# Editing a minibinder against the antitoxin HicB

The target was HicB, an antitoxin from Pseudomonas, and the starting design was a 68-residue minibinder.

Target sequence: MYQYPLDLHREPTGVWLSCPDIPEMSASGDTLPEALSEALDGMESALSLYVDQRRKIPQASVVPGHELLMRLPALTVAKIMLWNSLLEEGVSRAELARRLGCTRQVVDRLVDFLHASKIEQVERALAELGRRITLSIERTA

Starting design: MSRRYRTDLVRIRSYKKDGGKYRVLLLIFRHKKTGEEVPVEVTLKGPKMKREELFRAIDEALEEVEAQ

Computed backbone of the complex, before any changes:
């Protein structure tokens, strides 16, 4: 799934967070809430490296009993799935753009983790690759 | 023109300080022939990072290593 475990590191001057599945990211702050508030930005910046490097984005590890998990926004997860699906199918961004009837730049934005895309655009792109998003809503404690 | 180095490692640390947002890029450039590693640290400041700004900073750091 896409709830990534985070490791907490305490130092005399503050805390920092790392993600074992995505070693390129970290986030820090004077307190744990502060470091957590930076973790999404850290993750999205690191994930953009994977696209540039044409690397598959790892799924989150399941670590039983792990207390610190970062849930990604639904849009971010959809972009991860789109990027990984392109790699799995061997479909270039240019080819996907042709299938969608749009420019390469539109597709680039759909896999740009630092760009705010509309979810329906990501859904249409996934559909061209034979994928469909399924949503469920769970009650939080 | 052929570059002598490639980007070998990029890590990004995000943090806030004194109301400002920062990203520290921890870069390692590797010489394609010798394997020499050149560590570089770049700090970016701003409330939002765009992909263009991130990769421009990496490219500028590489250009400086190439110029040596």
């Amino acid at each position: 799934m896409y709830q990534y475990p985070l490791d907490l590191h305490r130092e005399p001057t503050g805390v920092w967070l790392s993600c074992p599945d995505i070693p390129e990211m970290s986030a820090s702050g004077d307190t744990l809430p502060e470091a957590l508030s930076e973790a999404l930005d850290g993750m999205e910046s690191a994930l953009s490296l994977y696209v540039d490097q044409r690397r598959k984005i790892p799924q989150a590890s399941v670590v039983p009993g792990h207390e610190l998990l970062m849930r990604l926004p639904a849009l971010t997860v959809a972009k991860i799935m789109l990027w990984n699906s392109l790699l799995e199918e061997g479909v270039s961004r240019a080819e996907l753009a042709r299938r969608l009837g749009c420019t390469r730049q539109v597709v680039d934005r759909l896999v740009d983790f630092l760009h705010a895309s509309k979810i329906e655009q990501v859904e249409r792109a996934l559909a061209e690759l034979g994928r469909r998003i399924t949503l469920s809503i769970e009650r939080t404690a | 023109m052929s570059r002598r180095y490639r980007t070998d490692l990029v890590r990004i640390r995000s943090y806030k300080k004194d109301g400002g947002k920062y990203r520290v890029l921890l870069l390692i450039f590797r010489h394609k022939k010798t394997g020499e590693e050149v560590p570089v640290e770049v700090t970016l400041k701003g409330p939002k990072m765009k992909r263009e700004e991130l990769f421009r900073a990496i490219d500028e750091a590489l250009e400086e290593v190439e110029a040596q």

Every structure and outcome here was computed rather than measured, so real binding may differ.

The binder laid its first strand alongside a target strand, with I12 and S14 making backbone hydrogen bonds to the target's E24, S26 and S28. Binder V10, I12 and F55 gathered around target L49. Farther out, the binder's K21, R23 and R51 formed salt bridges with the target's acidic E38, D41 and D52.

## S14D/F55A

Binder S14 paired with target S26 and S28, while F55, on the binder's helix, rested against target L49 and D52. In this mutant, predicted recognition of the target was far poorer than in the starting design, and no reliable pose emerged. Aspartate near target E38 and D41 may have been repelled, and alanine removed a large packing surface, but their effects could not be separated.

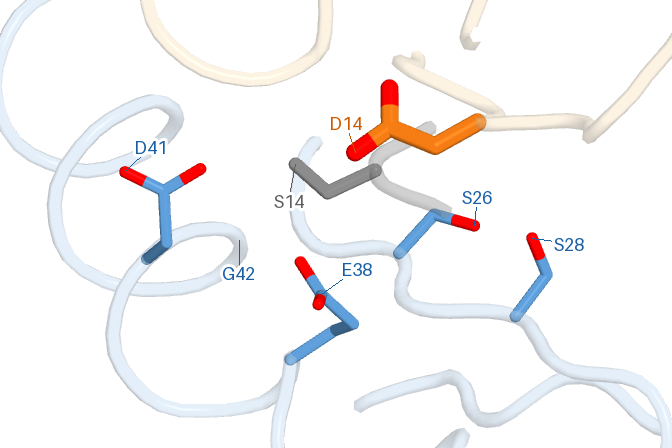
S14D near target S26, S28, E38 and D41, with the old side chain gray, the new one orange and target residues blue. Throughout, dashed lines are the polar contacts of just the one model drawn; only those that persist from model to model count as bonds in the text.

## V10W/I12Q

Both first-strand residues touched target L49, and I12 also contacted S45 and paired with E24 and S26. The mutant was predicted to perform worse than the starting design. The pose shifted: W10 spread across target S45, A46 and L49, while Q12 had only a backbone hydrogen bond to S26. Extra bulk or lost hydrophobic packing may have disturbed the strand pairing.

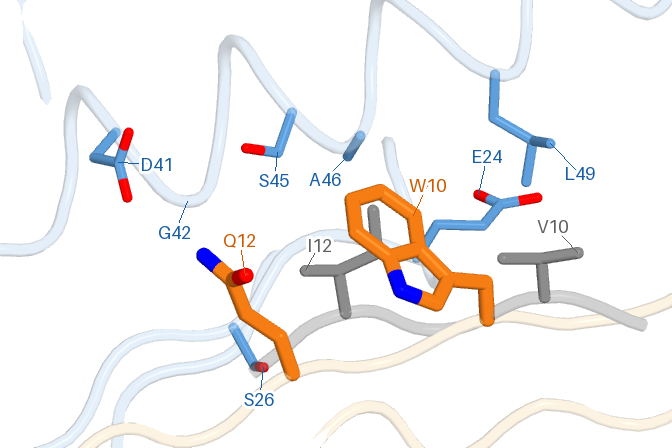
V10W/I12Q with target E24, S26, S45, A46 and L49.

## V10K/S14P

V10 lay against target L49, and S14 helped join the two strands. With these edits, modelled binding fell sharply, and the binder found no convincing placement. Proline lacks the backbone NH used in strand pairing, and lysine put a charge beside a leucine, so either could be responsible.

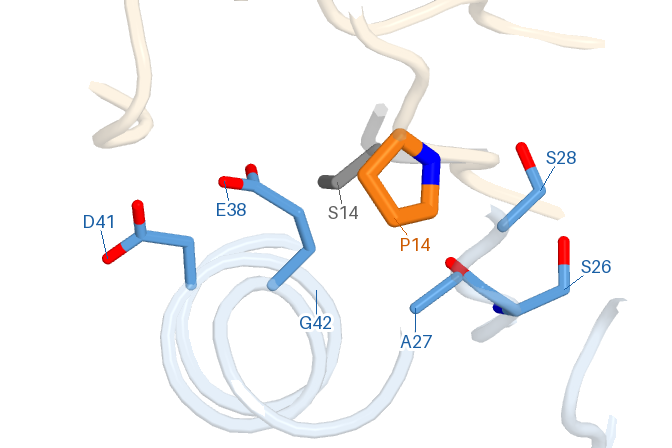
S14P, laid onto the earlier design's pose, near target S26, A27 and S28.

## S14V/F55K

These edits replaced the strand-pairing serine and the phenylalanine covering target L49 and D52. Predicted binding was on par with the starting design. V14 preserved the pairing and added packing against target A27, D41 and G42, whereas K55 made no lasting contact. A gain at one position may have offset a loss at the other.

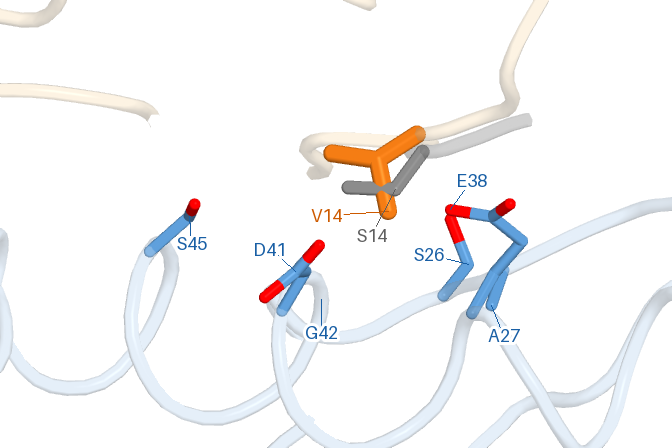
S14V among target S26, A27, D41 and G42.

## I58M

I58, in the binder's helix, only grazed target L49. Swapping in methionine left expected binding about the same. The longer side chain did settle against L49, apparently to little benefit.

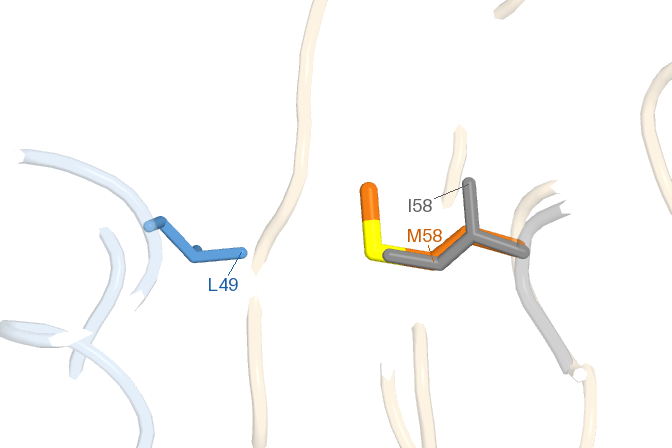
I58M beside target L49.

## K50S

K50 sat in a binder loop, just brushing target L114. Computed recognition of the target matched that of the starting design. Serine was equally peripheral, suggesting that the lysine had contributed little.

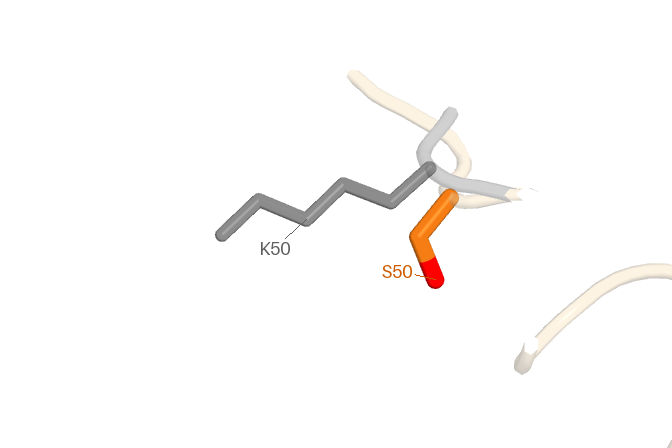
K50S, with no target residue close enough to be drawn.

## S14K

This edit changed only the serine paired with target S26 and S28. The mutant performed worse than the starting design in the prediction. The binder shifted, K14 hardly reached target S28 and E38, and both it and I12 lost their strand pairing. Despite the nearby acids, a long, charged side chain seemed a poor fit.

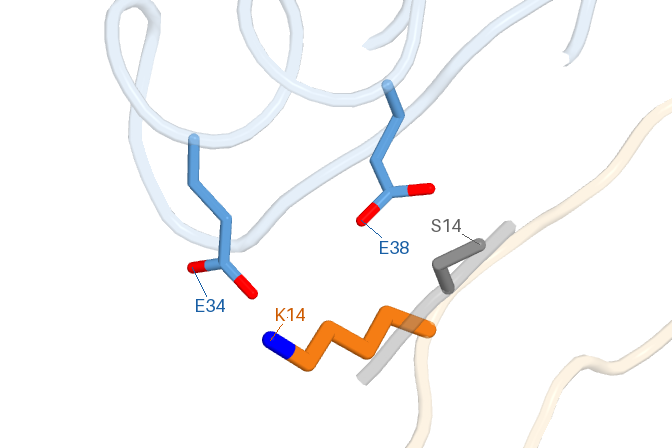
S14K near target E34 and E38, with the old binder laid onto the new pose.

## F55R

The ring of F55 packed against target L49 and D52. With arginine there, binding was predicted to be roughly maintained. R55 formed a salt bridge with D52, which plausibly made up for the lost packing.

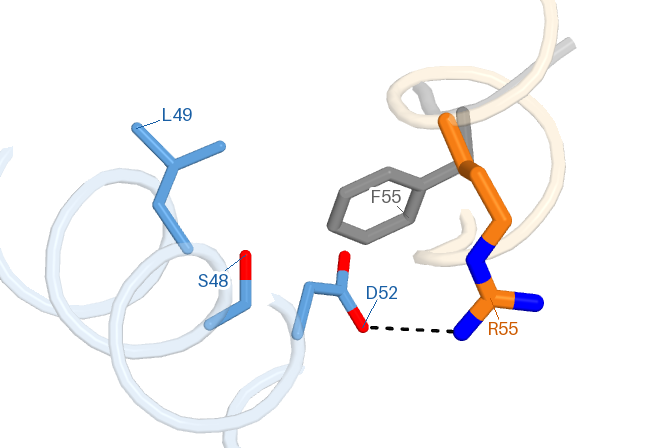
F55R near target S48, L49 and D52.

## Y15F/M49I

Binder Y15 leaned on target S28, and the binder's loop residue M49 lightly touched target S45 and L114. Predicted binding was stronger than that of the starting design, making this the best design so far, and both edits were carried forward.

F15 still rested on S28, and I49 only skimmed L114. Elsewhere, binder R23 traded its salt bridge with target D41 for a hydrogen bond to S45. These small changes did not clearly explain the gain, and neither edit could be credited alone.

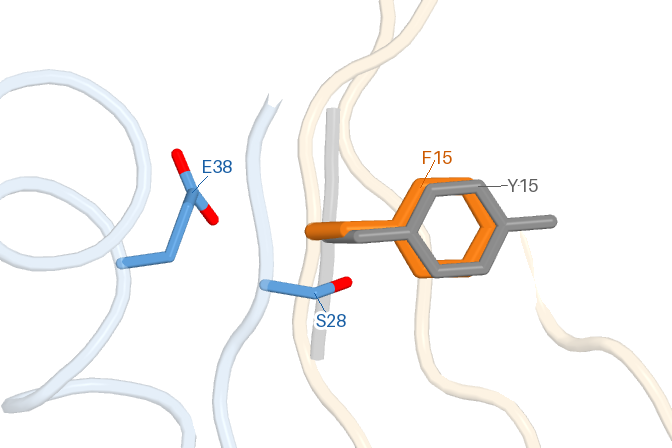
Y15F beside target S28 and E38.

## I12V/K21D

I12 packed against target S45 and L49, while K21, on the binder's second strand, bridged to E38 and D41. Swapping in both gave a weaker predicted binder than the best design so far. V12 kept the strand pairing but no longer reached L49, and D21 placed a negative charge near target E38. Lost packing and repulsion could both have contributed.

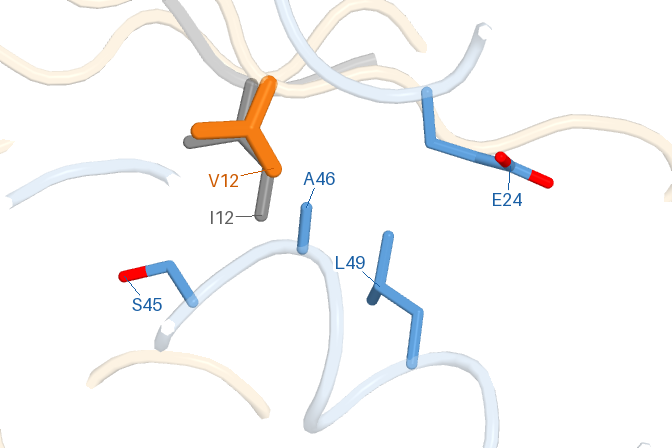
I12V with target E24, S45, A46 and L49.

## F15Y/K50E

F15 contacted target S28, and K50 lay at the fringe near L114. Modelled recognition was poorer than in the best design so far. The restored tyrosine still touched S28, and E50 remained marginal, so the contacts offered little explanation. The result fitted a preference for phenylalanine at 15, though the added acid might also have mattered.

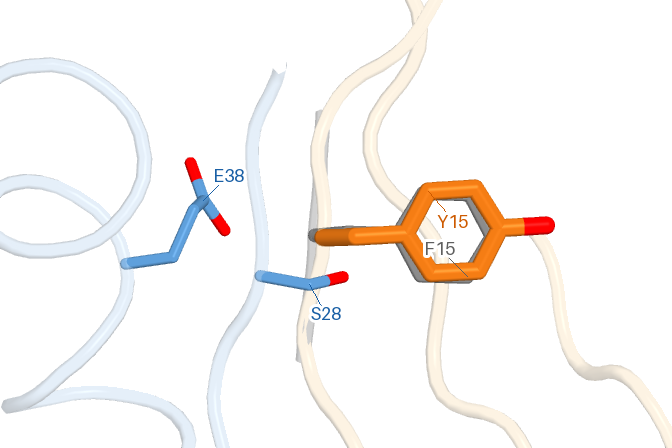
F15Y beside target S28 and E38.

## S14V

In the best design so far, S14 paired with target S26 and S28 and also hydrogen-bonded to the backbone of G42. With valine as the only edit, the mutant was predicted to perform far better, and it was carried forward.

V14 retained the pairing and packed against target D41 and G42, while binder L9 took over from V10 on target L49. Valine favors strand geometry, and its compact, branched side chain probably filled the space beside the target's glycine. This also supported the idea that F55K had masked a benefit earlier, although the background now differed.

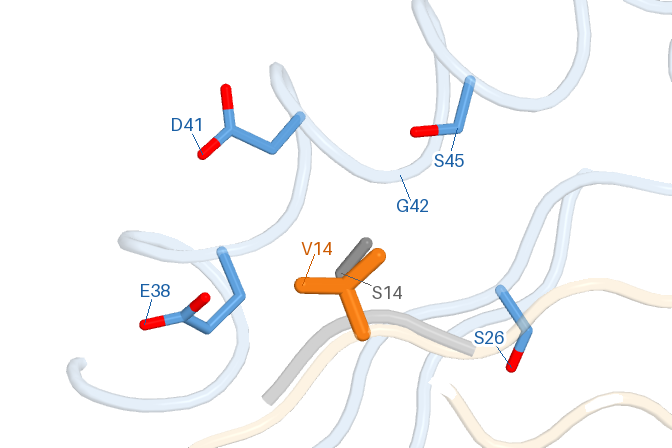
S14V among target S26, E38, D41, G42 and S45.

## L9A/F15D

L9 now lay against target L49, and F15 against S28. With both replaced, expected binding was greatly reduced. A9 made no stable contact, while D15 stayed on S28 and added a hydrogen bond to it. That bond apparently could not compensate for removing two hydrophobic side chains and adding an acid near target E38.

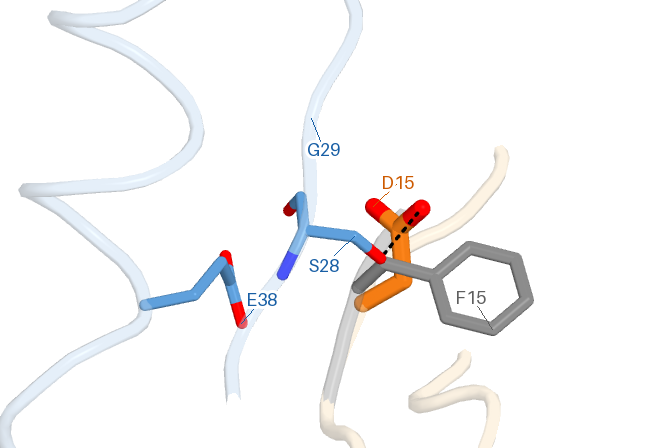
F15D near target S28, G29 and E38.

## I58P

Helical I58 was still only in slight contact with target L49. The proline mutant's predicted binding was far weaker than that of the best design so far. P58 had no persistent target contact, and binder R51 lost its packing on target D112. Since methionine had been tolerated, the likely cause was proline distorting the helix.

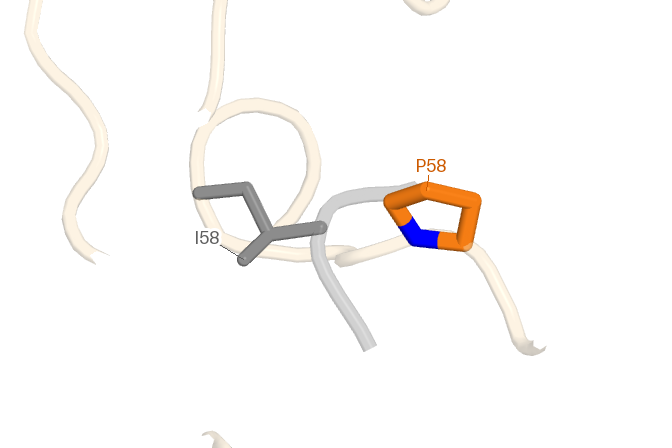
I58P, with the old binder laid onto the new pose and no target residue close enough to be drawn.

## I12V/V42I

I12 touched target S45 and L49, whereas V42, on the binder's third strand, had no regular contact with the target. Swapping in both left predicted binding about level with the best design so far. V12 lost its side-chain packing but kept the backbone pairing, and I42 stayed out of the interface. This hinted that K21D had been the costlier edit in I12V/K21D, though the backgrounds differed.

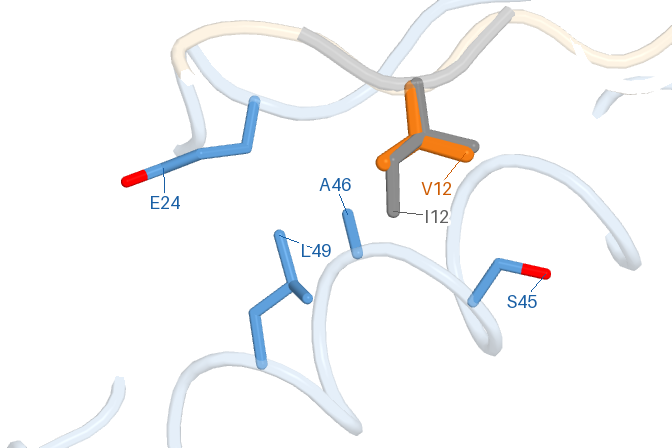
I12V near target E24, S45, A46 and L49.

## L54N

L54, on the binder's helix, packed against target S45 and L114. Computed recognition was far poorer than in the best design so far. N54 kept only the L114 contact, while binder R51 lost its salt bridge to target D52 and F55 came off L49. The leucine probably helped seat the helix in a way that polar asparagine could not.

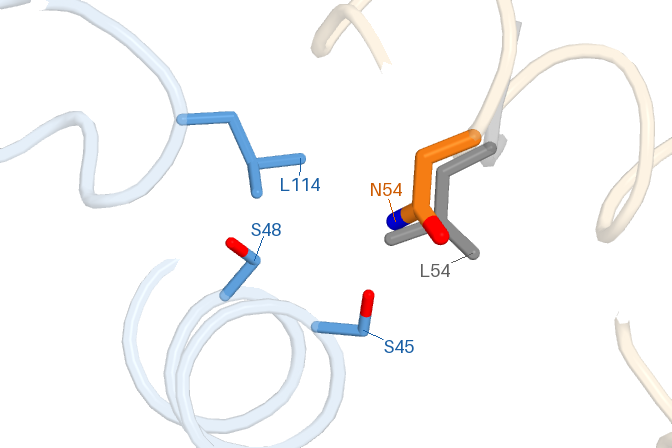
L54N among target S45, S48 and L114.

## R13W/V14G

R13 lay across target W16, S26, A27 and S28 and hydrogen-bonded to S26, beside the paired and packed V14. The mutant was predicted to perform far worse than the best design so far. W13 kept much of the packing but lost the hydrogen bond, and G14 lost both its pairing and its packing. Flexible glycine probably loosened the strand, though tryptophan may have shared the blame.

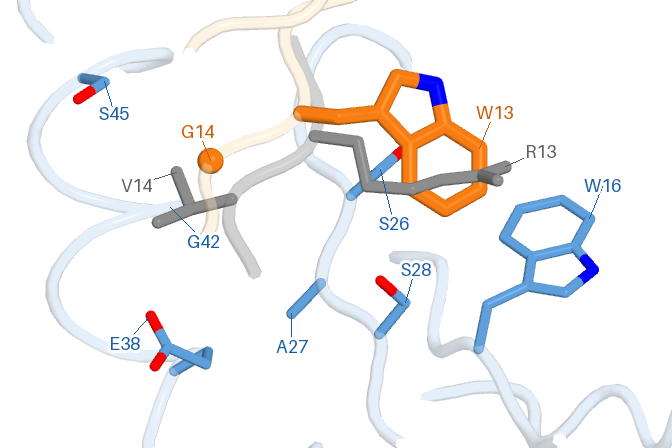
R13W/V14G with target W16, S26, A27, S28 and G42.

## The final design: S14V/Y15F/M49I

The best design overall combined these three edits. It was predicted to bind far better than the starting design, with a confidently modelled interface.

Final sequence: MSRRYRTDLVRIRVFKKDGGKYRVLLLIFRHKKTGEEVPVEVTLKGPKIKREELFRAIDEALEEVEAQ

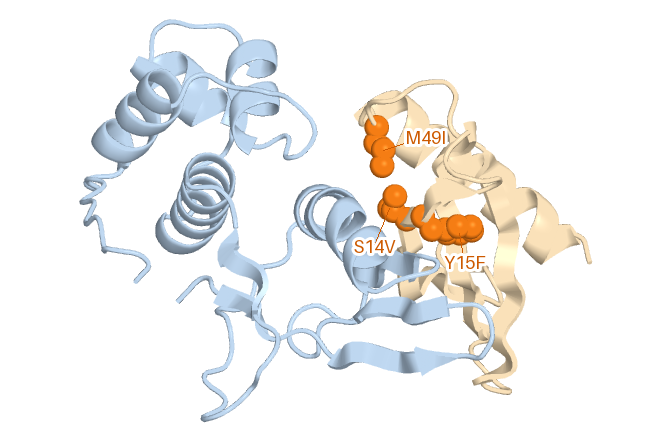
The final complex, with the target pale blue, the binder pale orange and the side chains that differ from the start as orange spheres.

## What HicB wants from a binder

The predictions favor a binder strand whose positions 12 and 14 pair with target E24, S26 and S28. Valine at 14, packed against target D41 and G42, gave the clearest gain. Lysine there did worse, as did mutants containing aspartate, proline or glycine at that position. Position 12 appears to suit isoleucine or valine. The best design also had R13 lying across the target strand and F15 on S28, though neither was tested alone.

Around target S45, L49 and L114, the predictions favor hydrophobic side chains, notably leucine at binder 54 and probably at 9. Position 55 accepts phenylalanine for packing or arginine for a salt bridge to target D52.

At the edges, basic residues such as binder K16, R23 and R51 complement target E38, D41 and D52. The models argue for avoiding acids facing those residues, a polar replacement for L54, and proline in the pairing strand or the helix.